# Fitting an antibody to Stage V sporulation protein G

How do you grip a surface where acids and bases sit side by side, with aromatic rings and methionines scattered among them? A charge that suits one neighbor may repel the next, and covering a greasy patch can strip water from a polar group. That is the problem at this site on Stage V sporulation protein G, from Bacillota.

Here is the target: MQISEVRLKKRDGDDKFLASGSITFEGMFVVSGIKVMRAKSGDLFVAYPSWKNSDGEYKDVCFPMTKALREDINMQVLSKYEEL

And here is our starting antibody Fv: VH: QVQLQQSGPRLVRPSQTLSLTCAISGDSIDDYGEAWSWIRQSPSRGLEWLGRTLYRRSWANDYAVSVKSRITVNPDTSRNQFTLQLNSVTPEDTALYYCARMDTKFELVWGYFDYWGQGTLVTVSS VL: QSALTQPASVSGSPGQSITISCTGTSSDIGYEAAFSWYQQHPDKAPKVLLYEDDDRASGVSSRFSGSKSGNTASLTISGLQAEDQADYHCSSVNFSQDVVFGGGTKLTVL

Predicted structure:
């Protein structure tokens, strides 16, 4: 599954939530609401969309199902972030 | 260094409420990317996750189906601690109770428990 | 009943390699779910060894390695040592995003 586009908008004034945007796969499927987050370690991560359901539970909405895809997304999104 | 220190009574009567506290040092309970859990261990069921509290712009709680009707996990940011309340206990709730930090890396599916409290053996009997 | 199946016990001699399996069902555990592994010595809290299938936690020896194929995760301990004698627990997240644990495996070093 190929990432065809990453769009990010940098956020100022927050040391943990650094950017938001979207990932397009194969020019056909877009995941919006992804975020670039800073962990306590200083490492940067991609966070995926989540919901608080009707029972008040926090649930992930979508996420990469393989470690390889997760690593590819991280590399491309974080590379794009550094260009901003 | 992150440390989790547990406290609370070790003997609880049937039908009463089991209450435990987990105090956190070296970390903040409302930090992003982490969740705070209670886990118990018994010979008959092994390790059993009970629930968690986590902060994402607001507090959320997730509870295991087996205890959802009886459990509350409460954060306390002013004391940097979280509590377990388990209502209407029976002898089946006798177990070694742990609190643990879950590093979620911002997704629950990737989460794992990197720091554990020392454990509290709670006995439920008359 | 545990949602993750582990052997109840395994044994090995010093210097050997052993492998502990952990299998979930596809109805409960996604086929690419991330697994973590915990070591527990008697009267002590569990300690994380591996997370995300094969990543070692800080300070964990390279003798501990992990792999995954489908819904089955494996922990391999090479160069077995007496202090490796402990209980080993696997964990993952089910489709409801609740945490689940295996039943645990007692490792005996003979």
């Amino acid at each position: 599954m190929q990432i065809s586009e990453v769009r990010l908008k940098k956020r100022d004034g927050d040391d943990k939530f650094l950017a938001s945007g979207s990932i397009t796969f194969e020019g056909m499927f877009v995941v919006s609401g992804i975020k670039v987050m800073r962990a306590k370690s200083g490492d940067l991560f991609v966070a995926y969309p989540s919901w608080k359901n009707s029972d008040g539970e926090y649930k992930d909405v979508c996420f990469p199902m393989t470690k390889a895809l997760r690593e590819d997304i991280n590399m491309q999104v974080l590379s794009k972030y550094e260009e901003l | 260094q992150v440390q989790l220190q547990q406290s609370g009574p070790r003997l609880v009567r049937p039908s009463q409420t089991l209450s435990l506290t987990c105090a956190i040092s070296g970390d903040s309970i409302d930090d992003y990317g982490e969740a705070w859990s209670w886990i118990r261990q018994s010979p008959s069921r092994g390790l059993e996750w009970l629930g968690r509290t986590l902060y994402r712009r607001s507090w959320a709680n997730d509870y295991a189906v087996s205890v959802k009707s009886r459990i509350t996990v409460n954060p306390d940011t002013s004391r940097n601690q979280f509590t377990l309340q388990l209502n209407s206990v029976t002898p089946e709730d006798t177990a070694l109770y742990y609190c643990a930090r879950m590093d979620t890396k911002f997704e629950l599916v990737w989460g794992y428990f990197d720091y554990w409290g020392q454990g509290t053996l709670v006995t439920v009997s008359s | 009943q545990s949602a993750l199946t582990q052997p109840a016990s395994v044994s090995g001699s010093p210097g050997q390699s052993i492998t502990i399996s952990c299998t979930g069902t596809s109805s409960d555990i996604g086929y690419e779910a991330a697994f973590s592994w915990y070591q527990q010595h008697p009267d002590k809290a569990p300690k994380v060894l591996l997370y995300e299938d094969d990543d070692r936690a800080s300070g964990v020896s390279s003798r501990f390695s992990g792999s995954k194929s489908g819904n089955t995760a494996s922990l391999t301990i090479s160069g077995l040592q007496a202090e490796d004698q402990a209980d080993y627990h696997c964990s993952s997240v089910n489709f409801s995003q609740d945490v689940v644990f295996g039943g645990g495996t007692k490792l005996t070093v003979l």

Every structure and binding outcome we discuss is a computer prediction, with nothing measured. Each step makes replacements in the template, the best design so far. Antibody residues are labeled heavy or light and numbered sequentially along each chain; residues with neither label are the target's.

## Heavy CDR3 and the light-chain loops

We begin with heavy F106→Y and light D55→K. The phenylalanine lies against M37, A39, F45 and A47, while the aspartate forms a salt bridge with K67. The predicted effect is negative. No reliable pose emerges, so we can only suspect that a hydroxyl suits that nonpolar patch poorly, or that K67 repels the lysine.

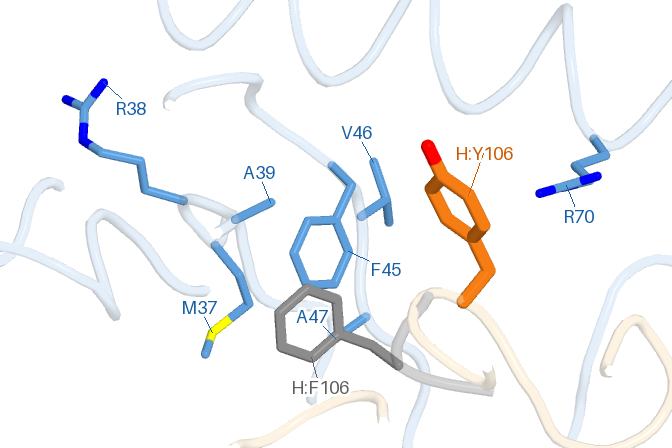
Heavy F106→Y near M37, A39, F45 and A47, with the old side chain gray, the new one orange and target residues blue. Throughout, dashed lines are the polar contacts of just the one model drawn; the text goes by what most predictions agree on, which may be fewer bonds.

Now take light S96→D and light D98→K. The serine's backbone hydrogen-bonds to K59, which the aspartate only grazes. Here the predicted effect is strongly positive, and this becomes the template. Light D96 keeps the backbone bond, light K98 pairs with E57 despite having K59 nearby, and heavy D62 gains a salt bridge to K59. Better charge matching is a plausible explanation.

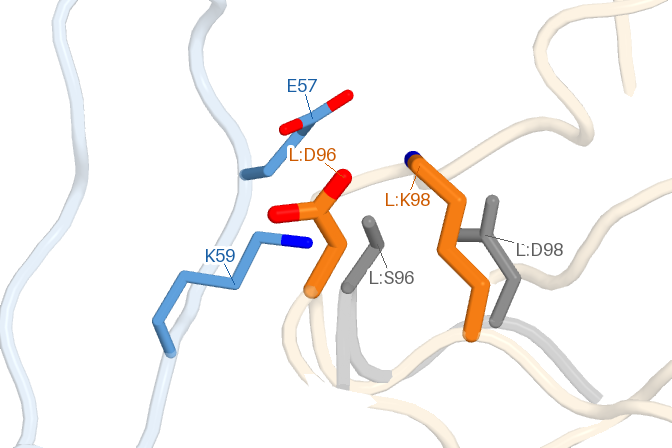
Light S96→D and light D98→K beside E57 and K59.

Next come heavy V109→A and heavy W110→S. The valine touches F63; the tryptophan rests against T66, K67 and R70 and hydrogen-bonds to the P64 backbone. The predicted effect is neutral, so the template stays. Alanine still reaches F63, serine scarcely meets R70, and heavy F106 shifts from M37 and F45 to R70, perhaps compensating for the missing indole.

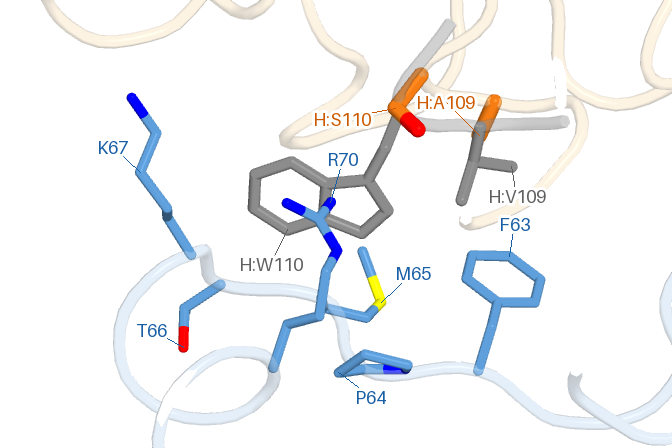
Heavy V109→A and heavy W110→S with F63, P64, T66, K67 and R70.

## Around the strand from Y58 to D60

Consider heavy R56→L with light D55→E, where the old residues lean on Y58 and pair with K67, respectively. The prediction is essentially unchanged, and we keep neither. Leucine still covers Y58 and glutamate still pairs with K67, so each seems to do its predecessor's job.

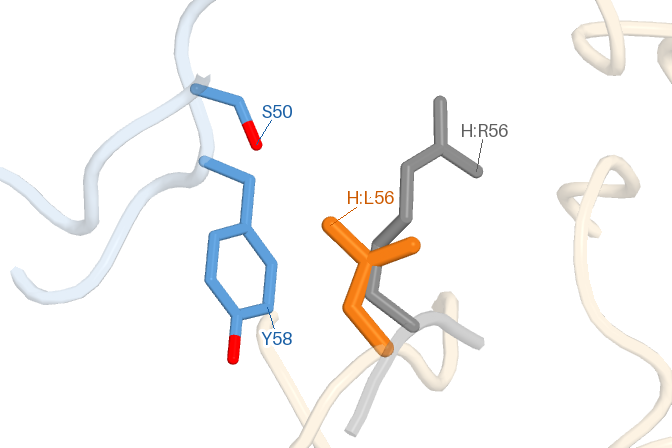
Heavy R56→L next to S50 and Y58.

Heavy E107→D and light Q97→S both shorten a side chain. The glutamate touches Y48 and forms a salt bridge with R70; the glutamine lies along K59 and D60, bonding to the latter's backbone. This step has a strongly negative predicted effect. The aspartate loses R70 and sits near the like-charged D60, while the serine loses the backbone bond. Lost reach could matter at either position.

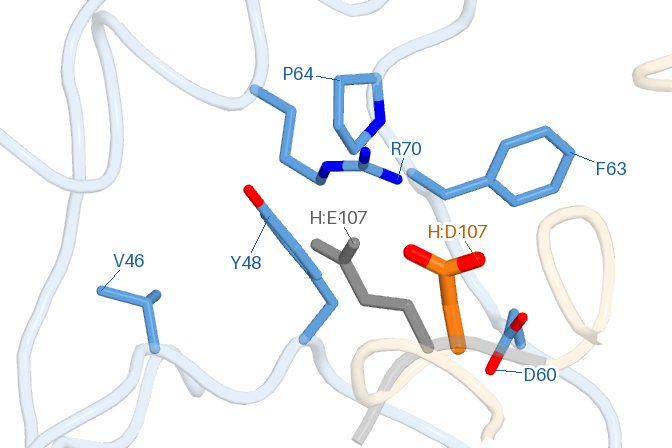
Heavy E107→D among Y48, D60 and R70.

What about heavy V109→G with light D96→S? The valine contacts F63, and the aspartate bonds through its backbone to K59. The effect is predicted to be strongly negative. Serine preserves that bond, but glycine leaves F63, as does light Y31. Since alanine was tolerated earlier, losing the side chain entirely may be the trouble, though removing an acid near K59 could also contribute.

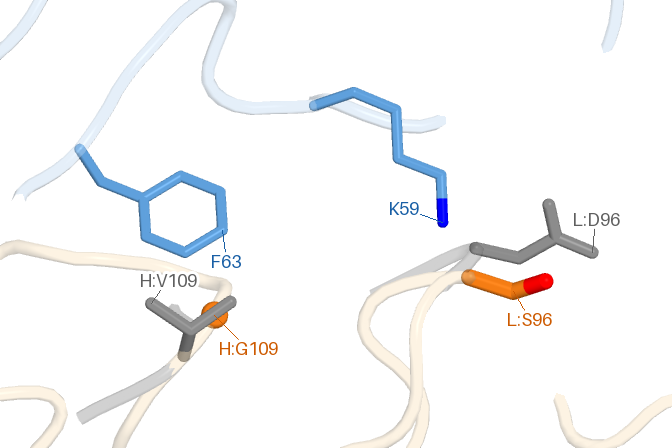
Heavy V109→G and light D96→S with F63 and K59.

We turn to heavy E107→S and heavy W110→S. The glutamate meets Y48 and R70, and the tryptophan spans P64, T66, K67 and R70. The predicted effect comes out neutral, leaving the template in place. Neither serine makes much contact, and heavy F106 again moves onto R70. Apparently both larger side chains can be spared together.

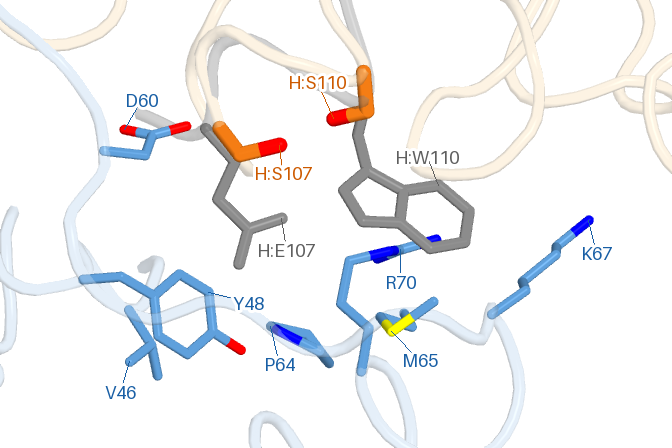
Heavy E107→S and heavy W110→S near Y48, D60, P64 and R70.

In heavy S58→L with light Q97→R, we replace a serine that hydrogen-bonds to K52 and Y58, and the glutamine that holds the D60 backbone. Together they have a negative predicted effect. Leucine settles against Y58 and arginine against F63, but those hydrogen bonds disappear, as does the bridge from heavy D62 to K59. The new packing probably fails to repay the polar losses.

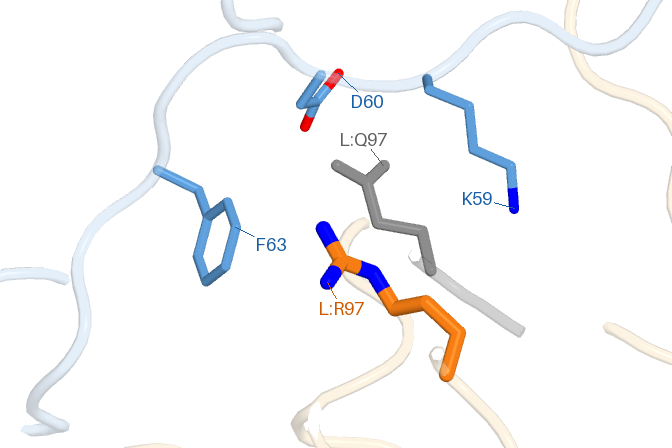
Light Q97→R alongside K59, D60 and F63.

Heavy R56→W and heavy N61→H both lie in CDR2. The arginine rests on Y58, and the asparagine just brushes G56 and E57. In the prediction, the effect is negative. Yet tryptophan reaches F45 and Y58, and histidine bonds to the backbone at target D55 and G56. Heavy L54 does lose Y58, but the contacts offer no clear explanation.

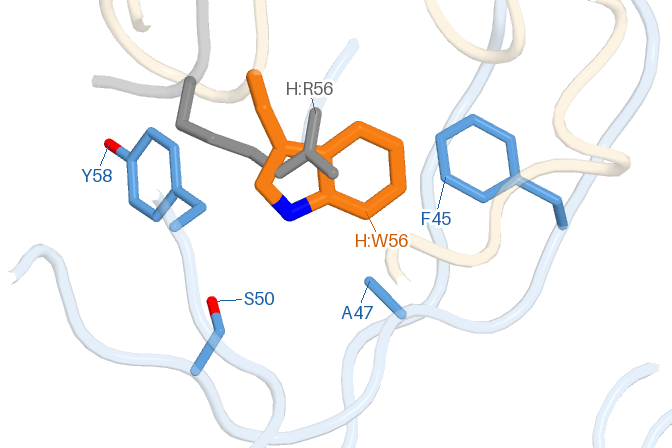
Heavy R56→W with F45, A47, S50 and Y58.

Then we have heavy W59→D and heavy L108→H. The tryptophan hardly reaches K52, while the leucine's backbone hydrogen-bonds to D60. The predicted effect is negative, and by a wide margin. Both contacts persist and histidine presses against D60, but heavy L54 loses Y58 and heavy S58 loses its bond to K52. Either replacement might disturb how the loops sit.

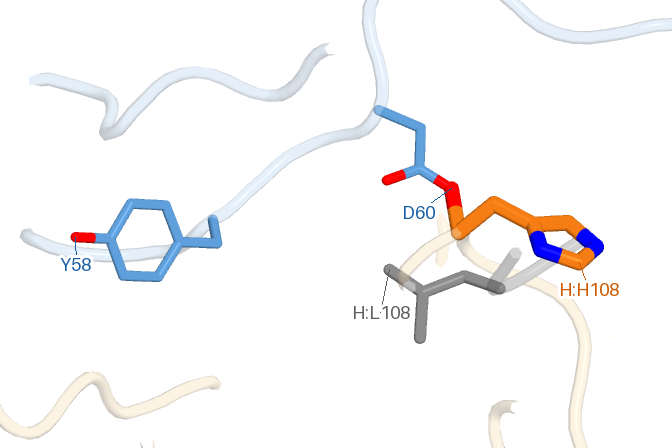
Heavy L108→H beside Y58 and D60.

## The loop and helix from F63 to R70

Our next step pairs heavy W110→S with light D53→G. The tryptophan contacts P64, T66, K67 and R70; the aspartate has no lasting target contact. The predicted effect is positive, and both replacements enter the template. Serine only skims R70, heavy F106 moves there, and glycine stays clear of the target. The same serine appeared in neutral steps, so glycine may help through loop shape or reduced charge, although the contacts don't show how.

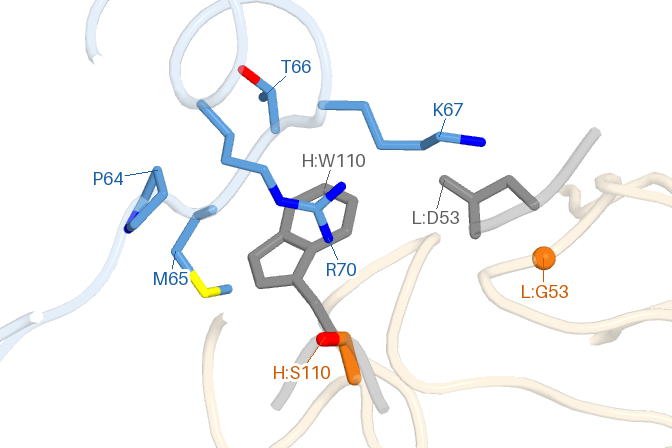
Heavy W110→S and light D53→G, shown with P64, T66, K67 and R70.

From there we make heavy S58→P and heavy E107→R. In this template, the serine bonds to K52, and the glutamate touches F63 and pairs with R70. We get a positive predicted effect and carry both forward. Proline gives up the K52 bond, while arginine lies along Y48, P64 and R70 and bonds to the P64 backbone. Its reach may outweigh the lost charge pair, or proline may reshape CDR2, where heavy R57 gains a salt bridge to D14.

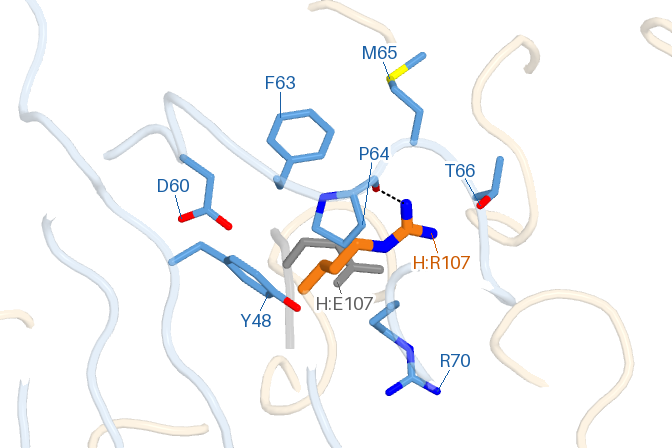
Heavy E107→R among Y48, F63, P64 and R70.

Now try heavy R107→S with light E32→G. The arginine has the contacts we just described, and the glutamate touches T66 and bonds to the K67 backbone. For this pair the predicted effect is negative. Serine merely grazes D60 and F63, glycine holds nothing steadily, and light A33 and light E52 lose contacts with the helix. Either truncation could loosen this region.

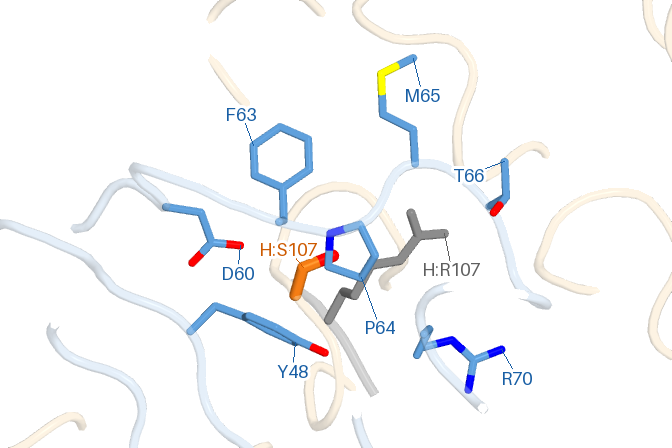
Heavy R107→S with Y48, D60, F63, P64 and R70.

Heavy S28→R and light Y31→F alter the first loop of each chain. The serine hydrogen-bonds to K40, and the tyrosine covers F63 and M65. Their predicted effect is negative. Arginine bonds to K40 through its backbone, phenylalanine retains only M65, and heavy R107 leaves P64. The hydroxyl may help position the ring, or a positive charge may be unwelcome near K40.

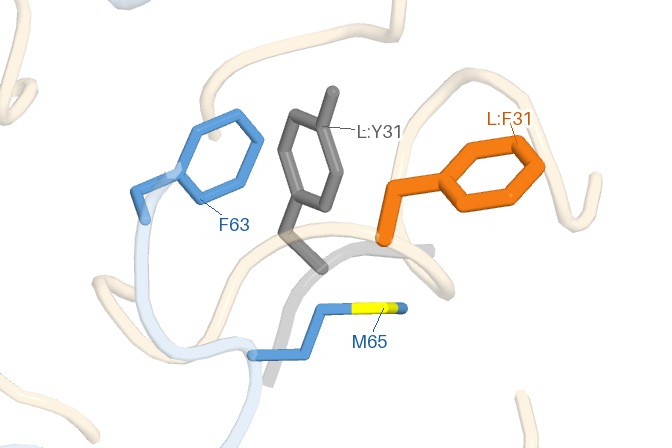
Light Y31→F against F63 and M65.

## Across the strand and helix

Take heavy N61→H with light E32→F. The asparagine lightly touches G56, E57 and Y58, while the glutamate engages T66 and the K67 backbone. A large negative effect is predicted. Histidine bonds to the backbone of target D55, phenylalanine lies on F63 and M65 instead, and heavy R107 loses its packing with R70 while remaining near that charge. Losing the K67 bond may hurt, but this histidine also featured in an earlier negative step.

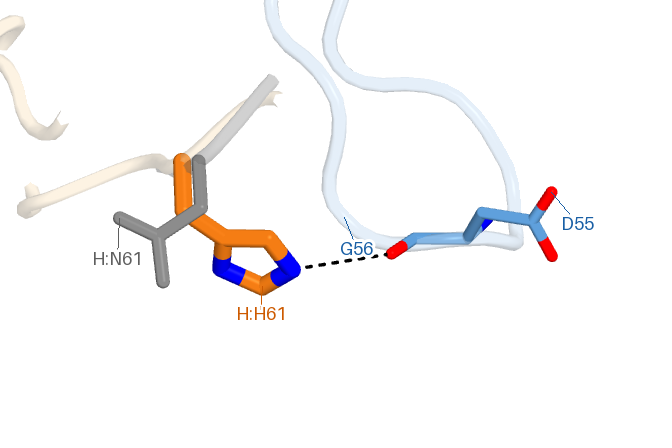
Heavy N61→H beside target D55 and G56.

With heavy L108→N and light D55→E, we revisit the leucine whose backbone bonds to D60 and the aspartate paired with K67. The predicted effect turns out negative. Asparagine bonds to Y48, S50 and D60; glutamate keeps K67 but approaches the acidic E71; and heavy R107 loses P64. That loss, the repulsion or the cost of desolvating an amide could outweigh the new bonds.

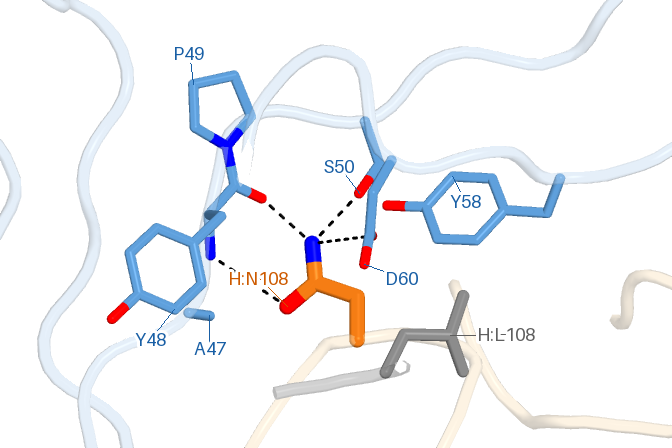
Heavy L108→N near Y48, S50 and D60, with the old binder overlaid on the new pose.

Consider also heavy P58→E and light E32→H. The proline is at the fringe of K52, and the glutamate holds T66 and the K67 backbone. The prediction shows a negative effect. Heavy E58 gains a salt bridge to K52, but histidine only brushes M65, and heavy R57 loses D14. The added charge pair seems insufficient to cover those losses.

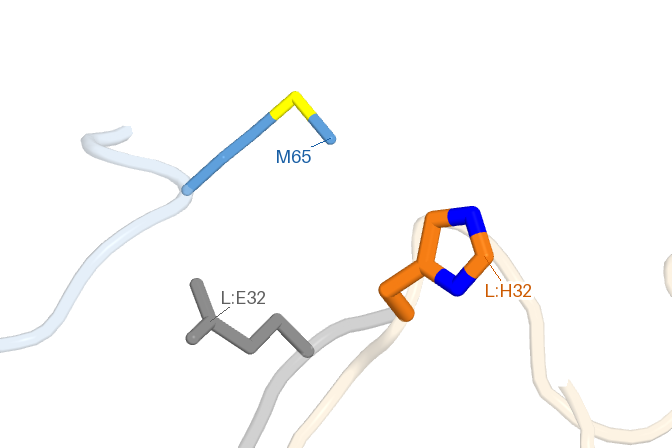
Light E32→H near M65, with the old binder overlaid on the new pose.

## What the target wants

The best design overall carries heavy S58→P, E107→R and W110→S, together with light D53→G, S96→D and D98→K. Its predicted binding is far better than the start's, and its modelled interface is confident.

Here is its sequence: VH: QVQLQQSGPRLVRPSQTLSLTCAISGDSIDDYGEAWSWIRQSPSRGLEWLGRTLYRRPWANDYAVSVKSRITVNPDTSRNQFTLQLNSVTPEDTALYYCARMDTKFRLVSGYFDYWGQGTLVTVSS VL: QSALTQPASVSGSPGQSITISCTGTSSDIGYEAAFSWYQQHPDKAPKVLLYEGDDRASGVSSRFSGSKSGNTASLTISGLQAEDQADYHCSSVNFDQKVVFGGGTKLTVL

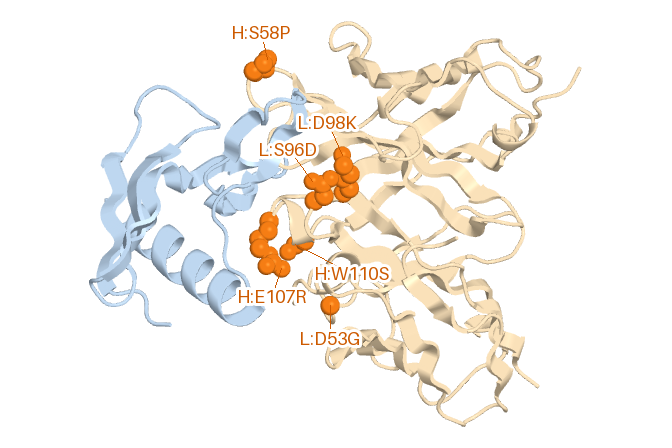
The whole final complex, with the target pale blue, the binder pale orange and side chains that differ from the start as orange spheres.

Because replacements come in pairs, our lessons about single positions are inferences. Along the strand, the predictions favor mixed charges, with light K98 facing E57 and the acids light D96 and heavy D62 near K59. They also favor light Q97 and heavy L108 hydrogen-bonding to D60, and heavy L54, R56 and A60 covering the target's Y58.

Toward the helix, they favor a small nonpolar side chain at heavy 109 and tyrosine at light 31 against F63, a long arginine at heavy 107 reaching P64, and phenylalanine at heavy 106. Acids at light 32, 52, 54 and 55 suit the region around K67 and R70, while heavy 110 can be small.

The predictions disfavor pairs that replace light E32 or light Q97, make heavy 108 polar, or put glycine at heavy 109 or histidine at heavy 61. Several of those variants make new hydrogen bonds and still fare worse, so weigh each added contact against what the neighboring loops give up.